Nanobody designs against CutA

The target is CutA, a divalent-cation tolerance protein from Vibrionales.

Target sequence: MLKSAVCNRMKEELCIVLTTTDCQKTVQTIIEAALERELSACIQTLPIQSSYKWEGKLHQDSETLLIFKTQKVCYKKLEDLISSLHNYEVPEVIQLSISEGFSPYLTWLKESTRC

Starting nanobody: QVQLQESGGGLVQAGGSLRLSCTTSGFTSPIKQMSWFRQAPGEEREFVGAISVGVDDTDYADSVKGRFTISRDNAKNTFYLQMNSLKTEDTAVYYCAKPRGFRSGRSEEYYDYWGQGTQVTVSS

The predicted pose of the binder on its target:
């Protein structure tokens, strides 16, 4: 089996996961738990503004976006962890497939997760 | 039917203590946050504090920090507000409230479920 064929199949198995929260303790608790359980290789955070309508009014909230790099096979366990620790009852938790990436990085990503 | 019911209010002398209870029923999903608000006559509702269940964290308004403690008892579906070192300015109707689940925060606009309230009166 060629090394290139194995690397290509691994990119079809990888994803990023997004969640958002307004609570910094939630951010830290989720990051620590996900890394300790090896459900994600790397978690990036970003301050964001979230805009939406509710009951006819425009709302704008300051939040933190969390970006998890992980395997698709880890998603359900990661979703369960995030939702259990989250301060929202109905948090955003979504997965985006990684269609292509720098091969050494994708190899590291897979080797750094255990599901 | 979804309900929040406060109890435990009453008359107490300044410096005294009371414990309020908020019993929950009819919710189909686990409650992730419960907050307490209060309203004195002629005033707007004021955030008192909140407990976030998932991360075991509490948040308190500056006016009550160090004197009030929020806790819960899962077995009884009940949240508590322990109020110590009460002052006459703590006199108000106290409400427990649950956020709409999509968001949370200190503003009352984030809360869709409210109890009927319980009166706390602190005498000098």
């Amino acid at each position: 089996m060629l090394k290139s064929a194995v690397c290509n199949r691994m990119k079809e198995e990888l994803c990023i996961v997004l969640t958002t929260t307004d609570c910094q303790k939630t951010v830290q608790t989720i990051i620590e738990a996900a890394l300790e359980r090896e459900l994600s290789a790397c978690i990036q955070t970003l301050p964001i503004q979230s805009s939406y309508k509710w009951e006819g009014k425009l709302h704008q909230d300051s939040e933190t976006l969390l970006i998890f790099k992980t395997q698709k096979v880890c998603y359900k366990k990661l979703e369960d962890l995030i939702s259990s620790l989250h301060n929202y009852e109905v948090p955003e938790v979504i997965q985006l497939s990684i269609s292509e990436g720098f091969s050494p990085y994708l190899t590291w990503l897979k080797e750094s997760t255990r599901c | 039917q979804v309900q929040l019911q406060e109890s435990g209010g009453g008359l107490v002398q300044a410096g005294g203590s009371l414990r309020l209870s908020c019993t929950t029923s009819g919710f189909t999903s686990p409650i992730k946050q419960m907050s307490w608000f209060r309203q004195a006559p002629g005033e707007e509702r004021e955030f008192v504090g909140a407990i976030s269940v998932g991360v075991d964290d509490t948040d308190y308004a500056d006016s009550v920090k160090g004197r009030f403690t929020i806790s819960r008892d899962n077995a009884k579906n009940t949240f508590y507000l322990q109020m110590n070192s009460l002052k006459t300015e703590d006199t108000a109707v106290y409400y427990c409230a649950k956020p709409r689940g999509f968001r949370s925060g200190r503003s009352e606009e984030y809360y869709d479920y409210w109890g009927q309230g319980t009166q706390v009166t602190v005498s000098s």

The site on CutA spans helical residues such as Lys25, Thr29 and Leu85, strands bearing Tyr52, Trp54, Asp61 and Glu63, and a loop from His86 to Val90. Numbering is sequential along each chain, not an antibody scheme. All structures and outcomes here reflect a prediction model's reading of the interface rather than laboratory measurements. Each design mutates the reference, the best nanobody so far.

The first design combines P99G, F102L and G105Y in CDR3. Pro99 has no steady partner, Phe102 rests on target Tyr52, and Gly105 grazes target Asp22. It ranks far worse, and the model cannot place it confidently. Losing the aromatic contact or reshaping the loop could be responsible.

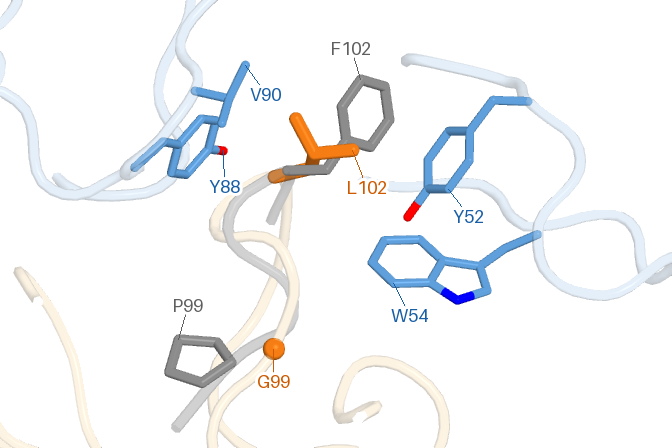
F102L and P99G near target Tyr52, Trp54 and Val90, with old side chains gray, new ones orange and target residues blue. Here and below, any dashes link polar atoms that lie close in one sampled model; some don't hold up in repeat predictions, and the text doesn't count them.

V55N, K98N and Y110N alter a valine lying against target Thr26 and Thr29, a lysine salt-bridged to target Glu89, and a tyrosine hydrogen-bonded to target Asp61. Predicted binding is worse, with no reliable pose. Asparagine supplies neither valine's nonpolar surface nor lysine's charge, and either may matter.

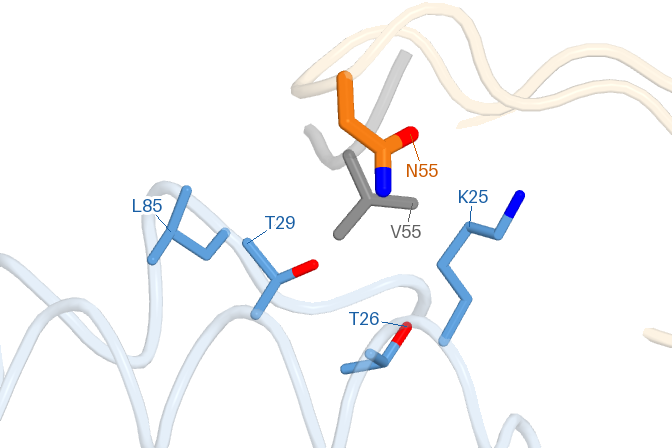
V55N, laid onto the reference pose, near target Lys25, Thr26 and Thr29.

Next come F102L, R103Y and E109L. Phe102 contacts target Tyr52, Arg103 lies against target Tyr52 and Tyr88 while pairing with Asp61 and Glu63, and Glu109 brushes target His59. By the model, binding is far less likely. No dependable pose emerges to show which mutation is responsible.

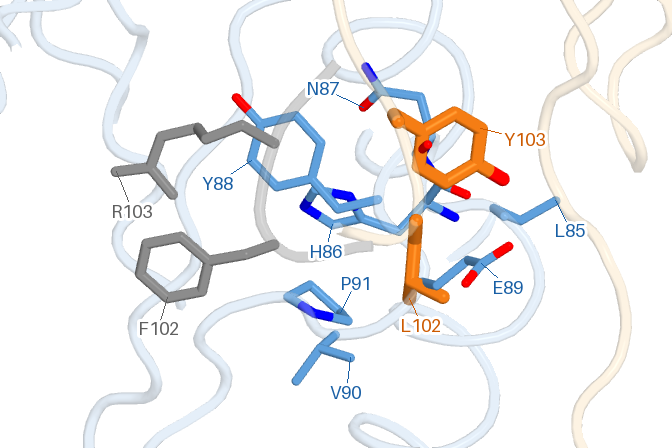
R103Y and F102L, laid onto the reference pose, near target Leu85 to Pro91.

F102P alone replaces the ring resting on target Tyr52. The design ranks far worse and its placement is uncertain. Proline removes the aromatic surface and constrains the backbone, and both may hurt.

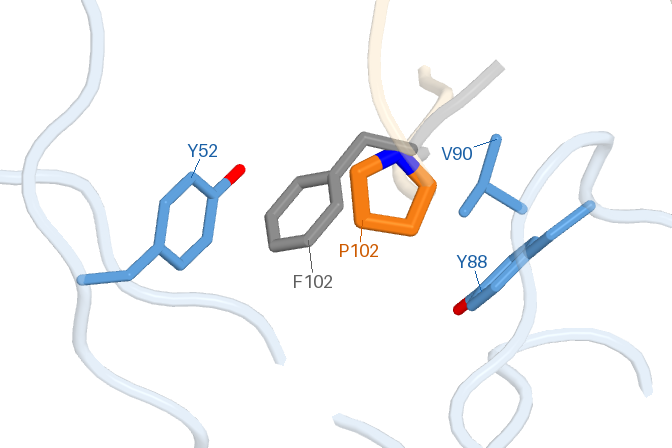
F102P near target Tyr52, Tyr88 and Val90.

K32T, D57Q and Y110K span all three CDRs. Lys32 hydrogen-bonds to the target backbone at Ser83, Ser84 and His86, Asp57 pairs with target Lys25, and Tyr110 bonds to target Asp61. This design is predicted to bind worse. It has no convincing pose, perhaps because several polar links are disturbed together.

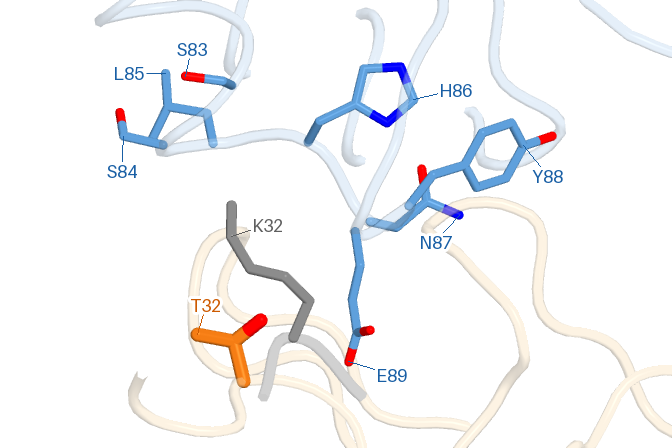
K32T, laid onto the reference pose, near target Ser83 to Glu89.

I31N and V55Q change an isoleucine skimming target Glu89 and the valine against target Thr26 and Thr29. The ranking is worse, so the starting nanobody remains the reference. With no trustworthy pose, a preference for nonpolar side chains here is only a guess.

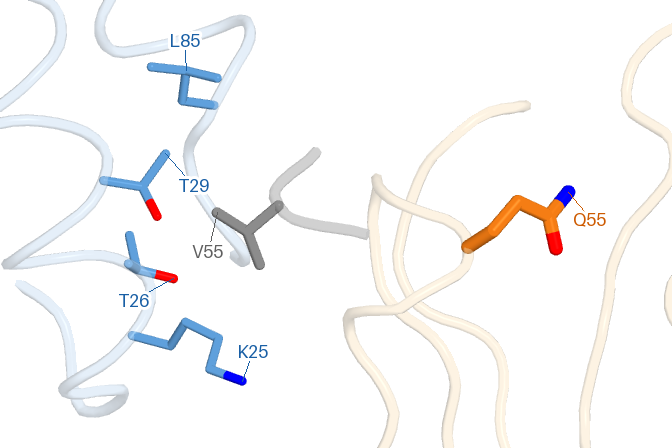
V55Q, laid onto the reference pose, near target Lys25, Thr26 and Thr29.

Q33T, G54A and Y110F follow. Gln33 in CDR1 just reaches target Asn87, Gly54 in CDR2 grazes target Ser84 and Leu85, and Tyr110 bonds to target Asp61. The modelled interface improves greatly, and this becomes the reference. Thr33 hydrogen-bonds to the backbone of target Asn87, and Ala54 sits against target Leu85. Phe110, lacking the hydroxyl, keeps only light contacts, and binder Lys32 and Gly101 each lose a bond to the target backbone. A closer fit of small side chains may outweigh these losses, though no mutation is tested alone.

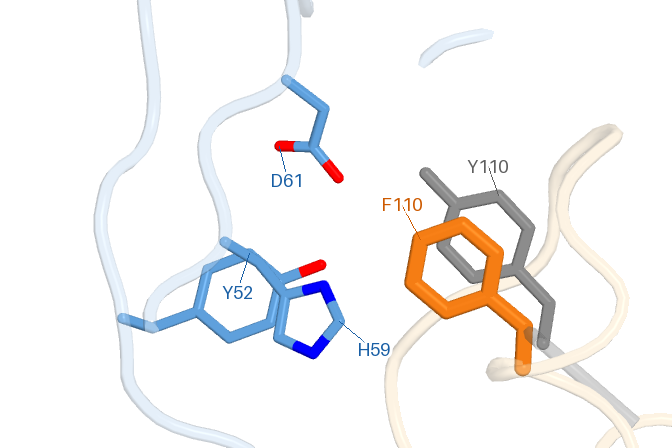
Y110F near target Tyr52, His59 and Asp61.

R100S and S104N replace an arginine now paired with target Glu55 and a serine brushing target Asp22, Asn87 and Tyr88. The design ranks better, and both mutations are carried forward. Ser100 makes little contact, while Asn104 hydrogen-bonds to the backbone of target Asn87 and leans on Tyr88. Binder Glu109 gains contacts with target Trp54 and Glu55, although Lys32 loses its packing against target Asn87 and Tyr88. The new amide may help fasten CDR3 to the target loop, but the serine could contribute too.

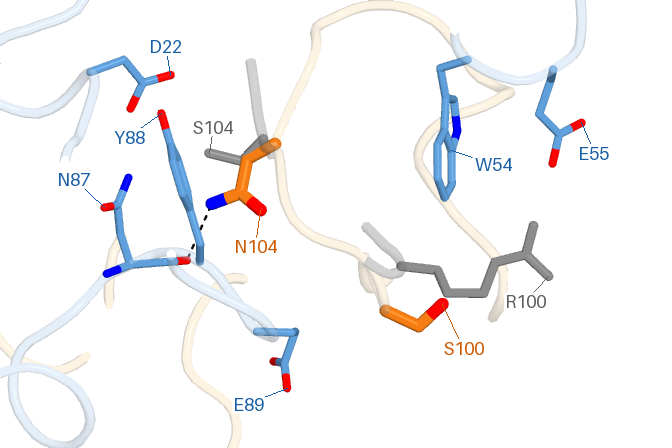
S104N and R100S near target Glu55, Asn87 and Tyr88.

D57E lengthens the CDR2 acid lying against target Cys23 and Lys25. Predicted binding is about the same, and the reference keeps Asp57. Glutamate touches the same residues, so its extra reach apparently adds nothing.

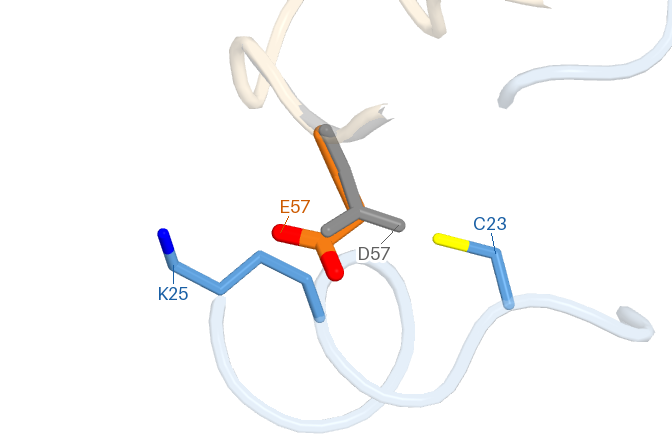
D57E near target Cys23 and Lys25.

K98R, R103M and N104K involve the lysine paired with target Glu89, the arginine paired with target Asp61 and Glu63, and the asparagine bonded to target Asn87. The modelled interface deteriorates sharply. Arg98 keeps its salt bridge, Met103 retains only target Tyr52, and Lys104 trades the backbone bond for a bridge to target Asp61. That new charge pair seems insufficient to replace what is lost.

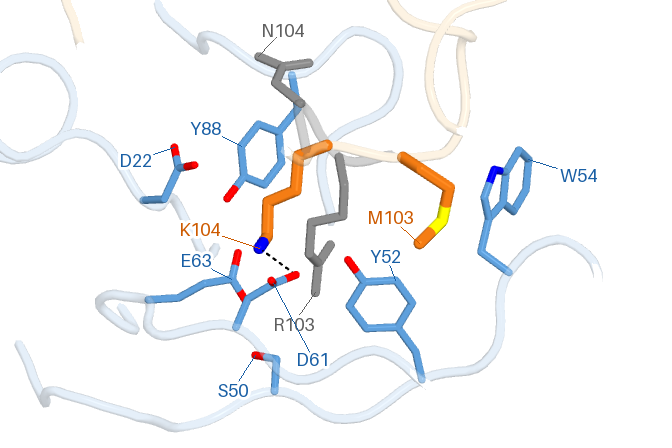
R103M and N104K near target Tyr52, Asp61, Glu63 and Tyr88.

F102P returns on the current reference, where Phe102 touches target Tyr52, Trp54 and Val90. It ranks worse. Proline keeps the latter two contacts but misses Tyr52, and neighbouring binder Arg103 loses target Asp61 and Tyr88. The phenyl ring thus appears both to fill space and to help position the loop.

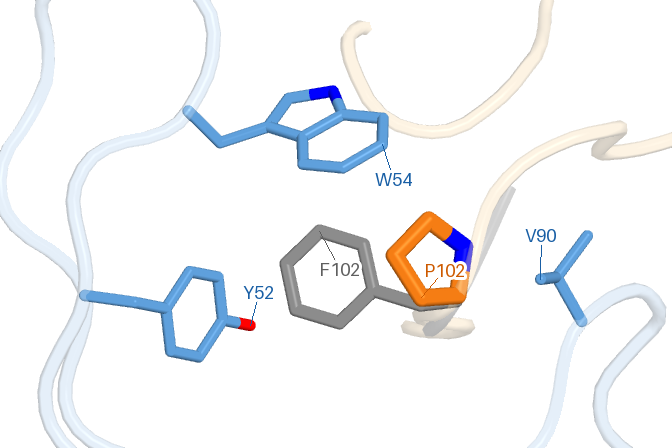
F102P near target Tyr52, Trp54 and Val90.

G101Y and N104W replace a glycine whose backbone bonds to target Glu89 and Val90 and the asparagine bonded to target Asn87. The design is predicted to bind far worse. Tyr101 preserves the backbone bonds and adds packing, while Trp104 touches target Tyr88 but loses the Asn87 bond. That loss, or the strain of fitting two bulky rings, may explain the result.

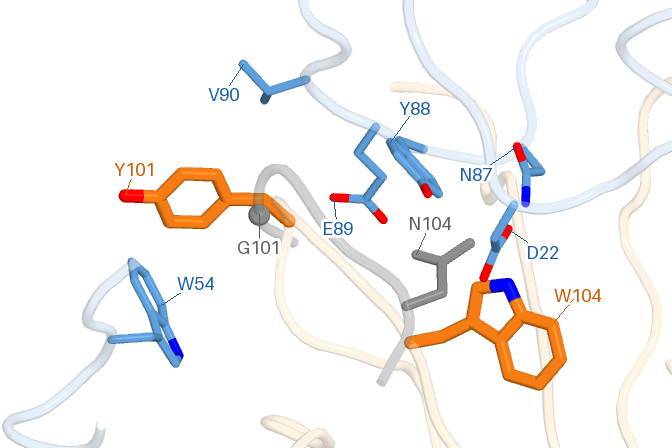
N104W and G101Y near target Asn87 to Val90.

D57E is next paired with R103Y. Asp57 touches target Cys23 and Lys25, while Arg103 engages target Tyr52, Tyr88, Asp61 and Glu63. The ranking is essentially unchanged, and the reference stays. Glu57 keeps the same partners, while Tyr103 retains only target Tyr52, which binder Phe102 no longer packs against. New contacts from binder Lys32 and Ser100 may compensate, so the salt bridges at 103 do not seem indispensable.

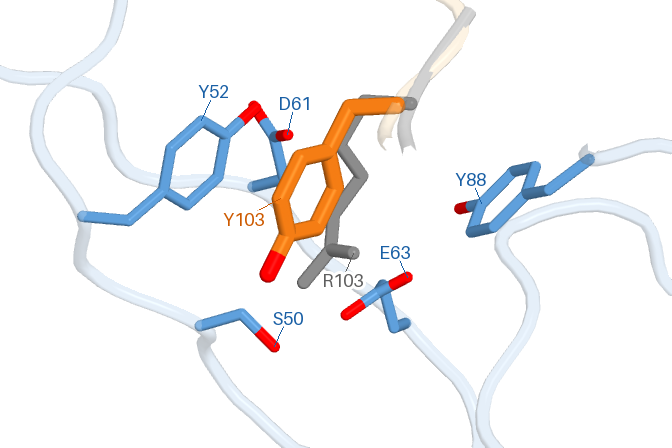
R103Y near target Tyr52, Asp61, Glu63 and Tyr88.

R103N alone changes the same arginine, with its two tyrosine contacts and two salt bridges. The model finds binding less likely. Asn103 touches both target tyrosines and hydrogen-bonds to Tyr52, but bridges neither acid. Since tyrosine is tolerated alongside D57E, asparagine may fall short by offering neither charge nor a large surface.

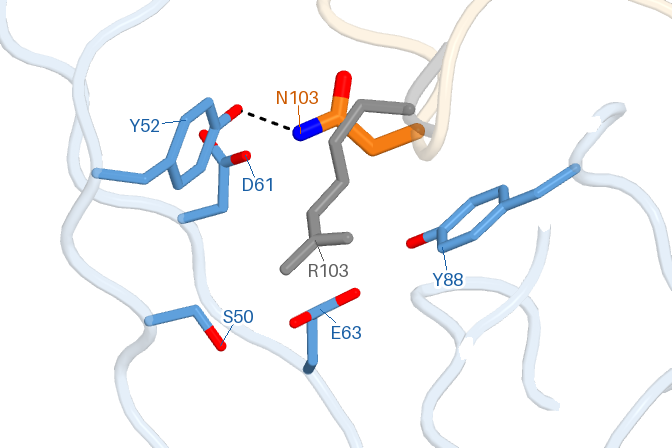
R103N near target Tyr52, Asp61, Glu63 and Tyr88.

S29T, K32N and F102P come together. Binder Ser29 has no steady partner, Lys32 bonds to the backbone of target Ser83 and touches Glu89, and Phe102 meets target Tyr52, Trp54 and Val90. The design ranks far worse. The new threonine likewise lacks a partner, Asn32 bonds instead to the target backbone at His86 and Tyr88, and Pro102 again misses Tyr52. Proline alone costs less, suggesting that the CDR1 mutations add harm despite their new contacts.

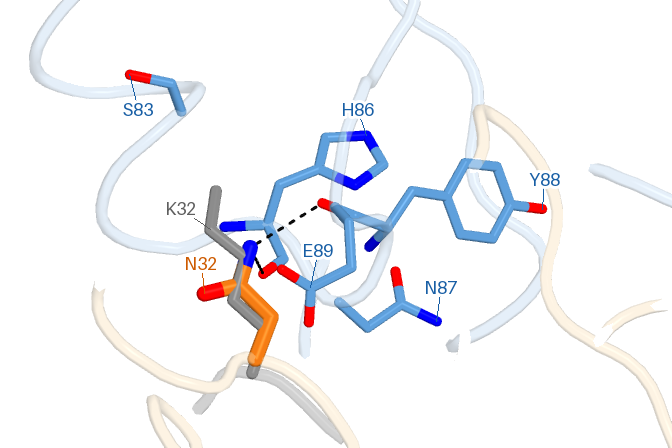
K32N near target Ser83, His86 and Tyr88.

G101L, F102I and R103K alter the stretch that bonds to the backbone of target Glu89 and Val90, covers Tyr52 and pairs with Asp61 and Glu63. Predicted binding is far worse. Leu101 keeps the backbone bonds, but Ile102 loses target Tyr52, and Lys103 loses target Asp61 and Tyr88. Preserving hydrophobicity and charge may not be enough without the same shapes, and losing glycine's flexibility could also matter.

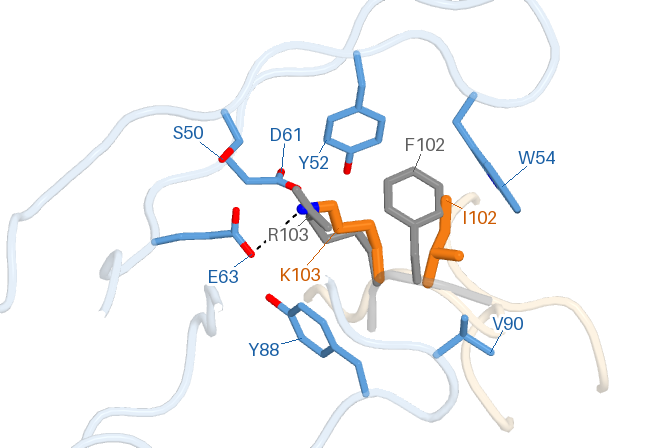
R103K and F102I near target Tyr52, Trp54, Asp61 and Glu63.

S52A removes a hydroxyl from a CDR2 serine that grazes target Cys23 and Asn87. The design ranks better and becomes the reference. Ala52 itself only brushes target Asn87, but binder Lys32 regains its packing against target Asn87 and Tyr88, so the benefit is probably indirect.

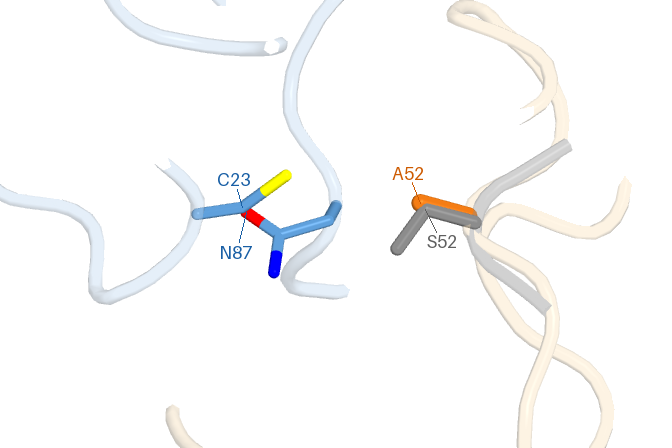
S52A near target Cys23 and Asn87.

The best design overall carries Q33T, S52A, G54A, R100S, S104N and Y110F. It ranks far better than the start, and its interface is predicted with confidence.

Final nanobody: QVQLQESGGGLVQAGGSLRLSCTTSGFTSPIKTMSWFRQAPGEEREFVGAIAVAVDDTDYADSVKGRFTISRDNAKNTFYLQMNSLKTEDTAVYYCAKPSGFRNGRSEEFYDYWGQGTQVTVSS

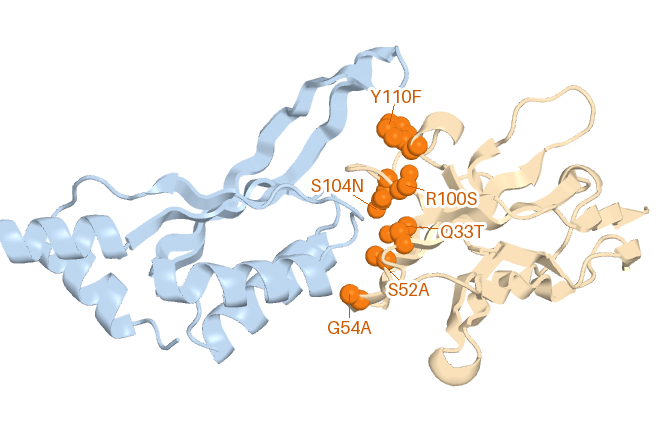
The final complex, with CutA pale blue, the nanobody pale orange and side chains that differ from the start as orange spheres.

The predictions favor a binder that hydrogen-bonds to CutA's backbone: Lys32 to target Ser83, Thr33 and Asn104 to target Asn87, and Gly101 to target Val90. They favor phenylalanine at binder position 102, against target Tyr52, Trp54 and Val90, and a large side chain at 103, where arginine reaches both target acids and tyrosine can be tolerated. Around this core, binder Lys98 pairs with target Glu89, Phe110 rests on target Trp54 and His59, and small nonpolar residues suit CDR2 positions 52, 54 and 55.

The clearest things to avoid, by the model, are proline at 102 and asparagine at 103. Bulky residues at 101 or 104, shorter ones at 32 and polar ones at 55 also look unfavorable, although they appear only in combination with other mutations.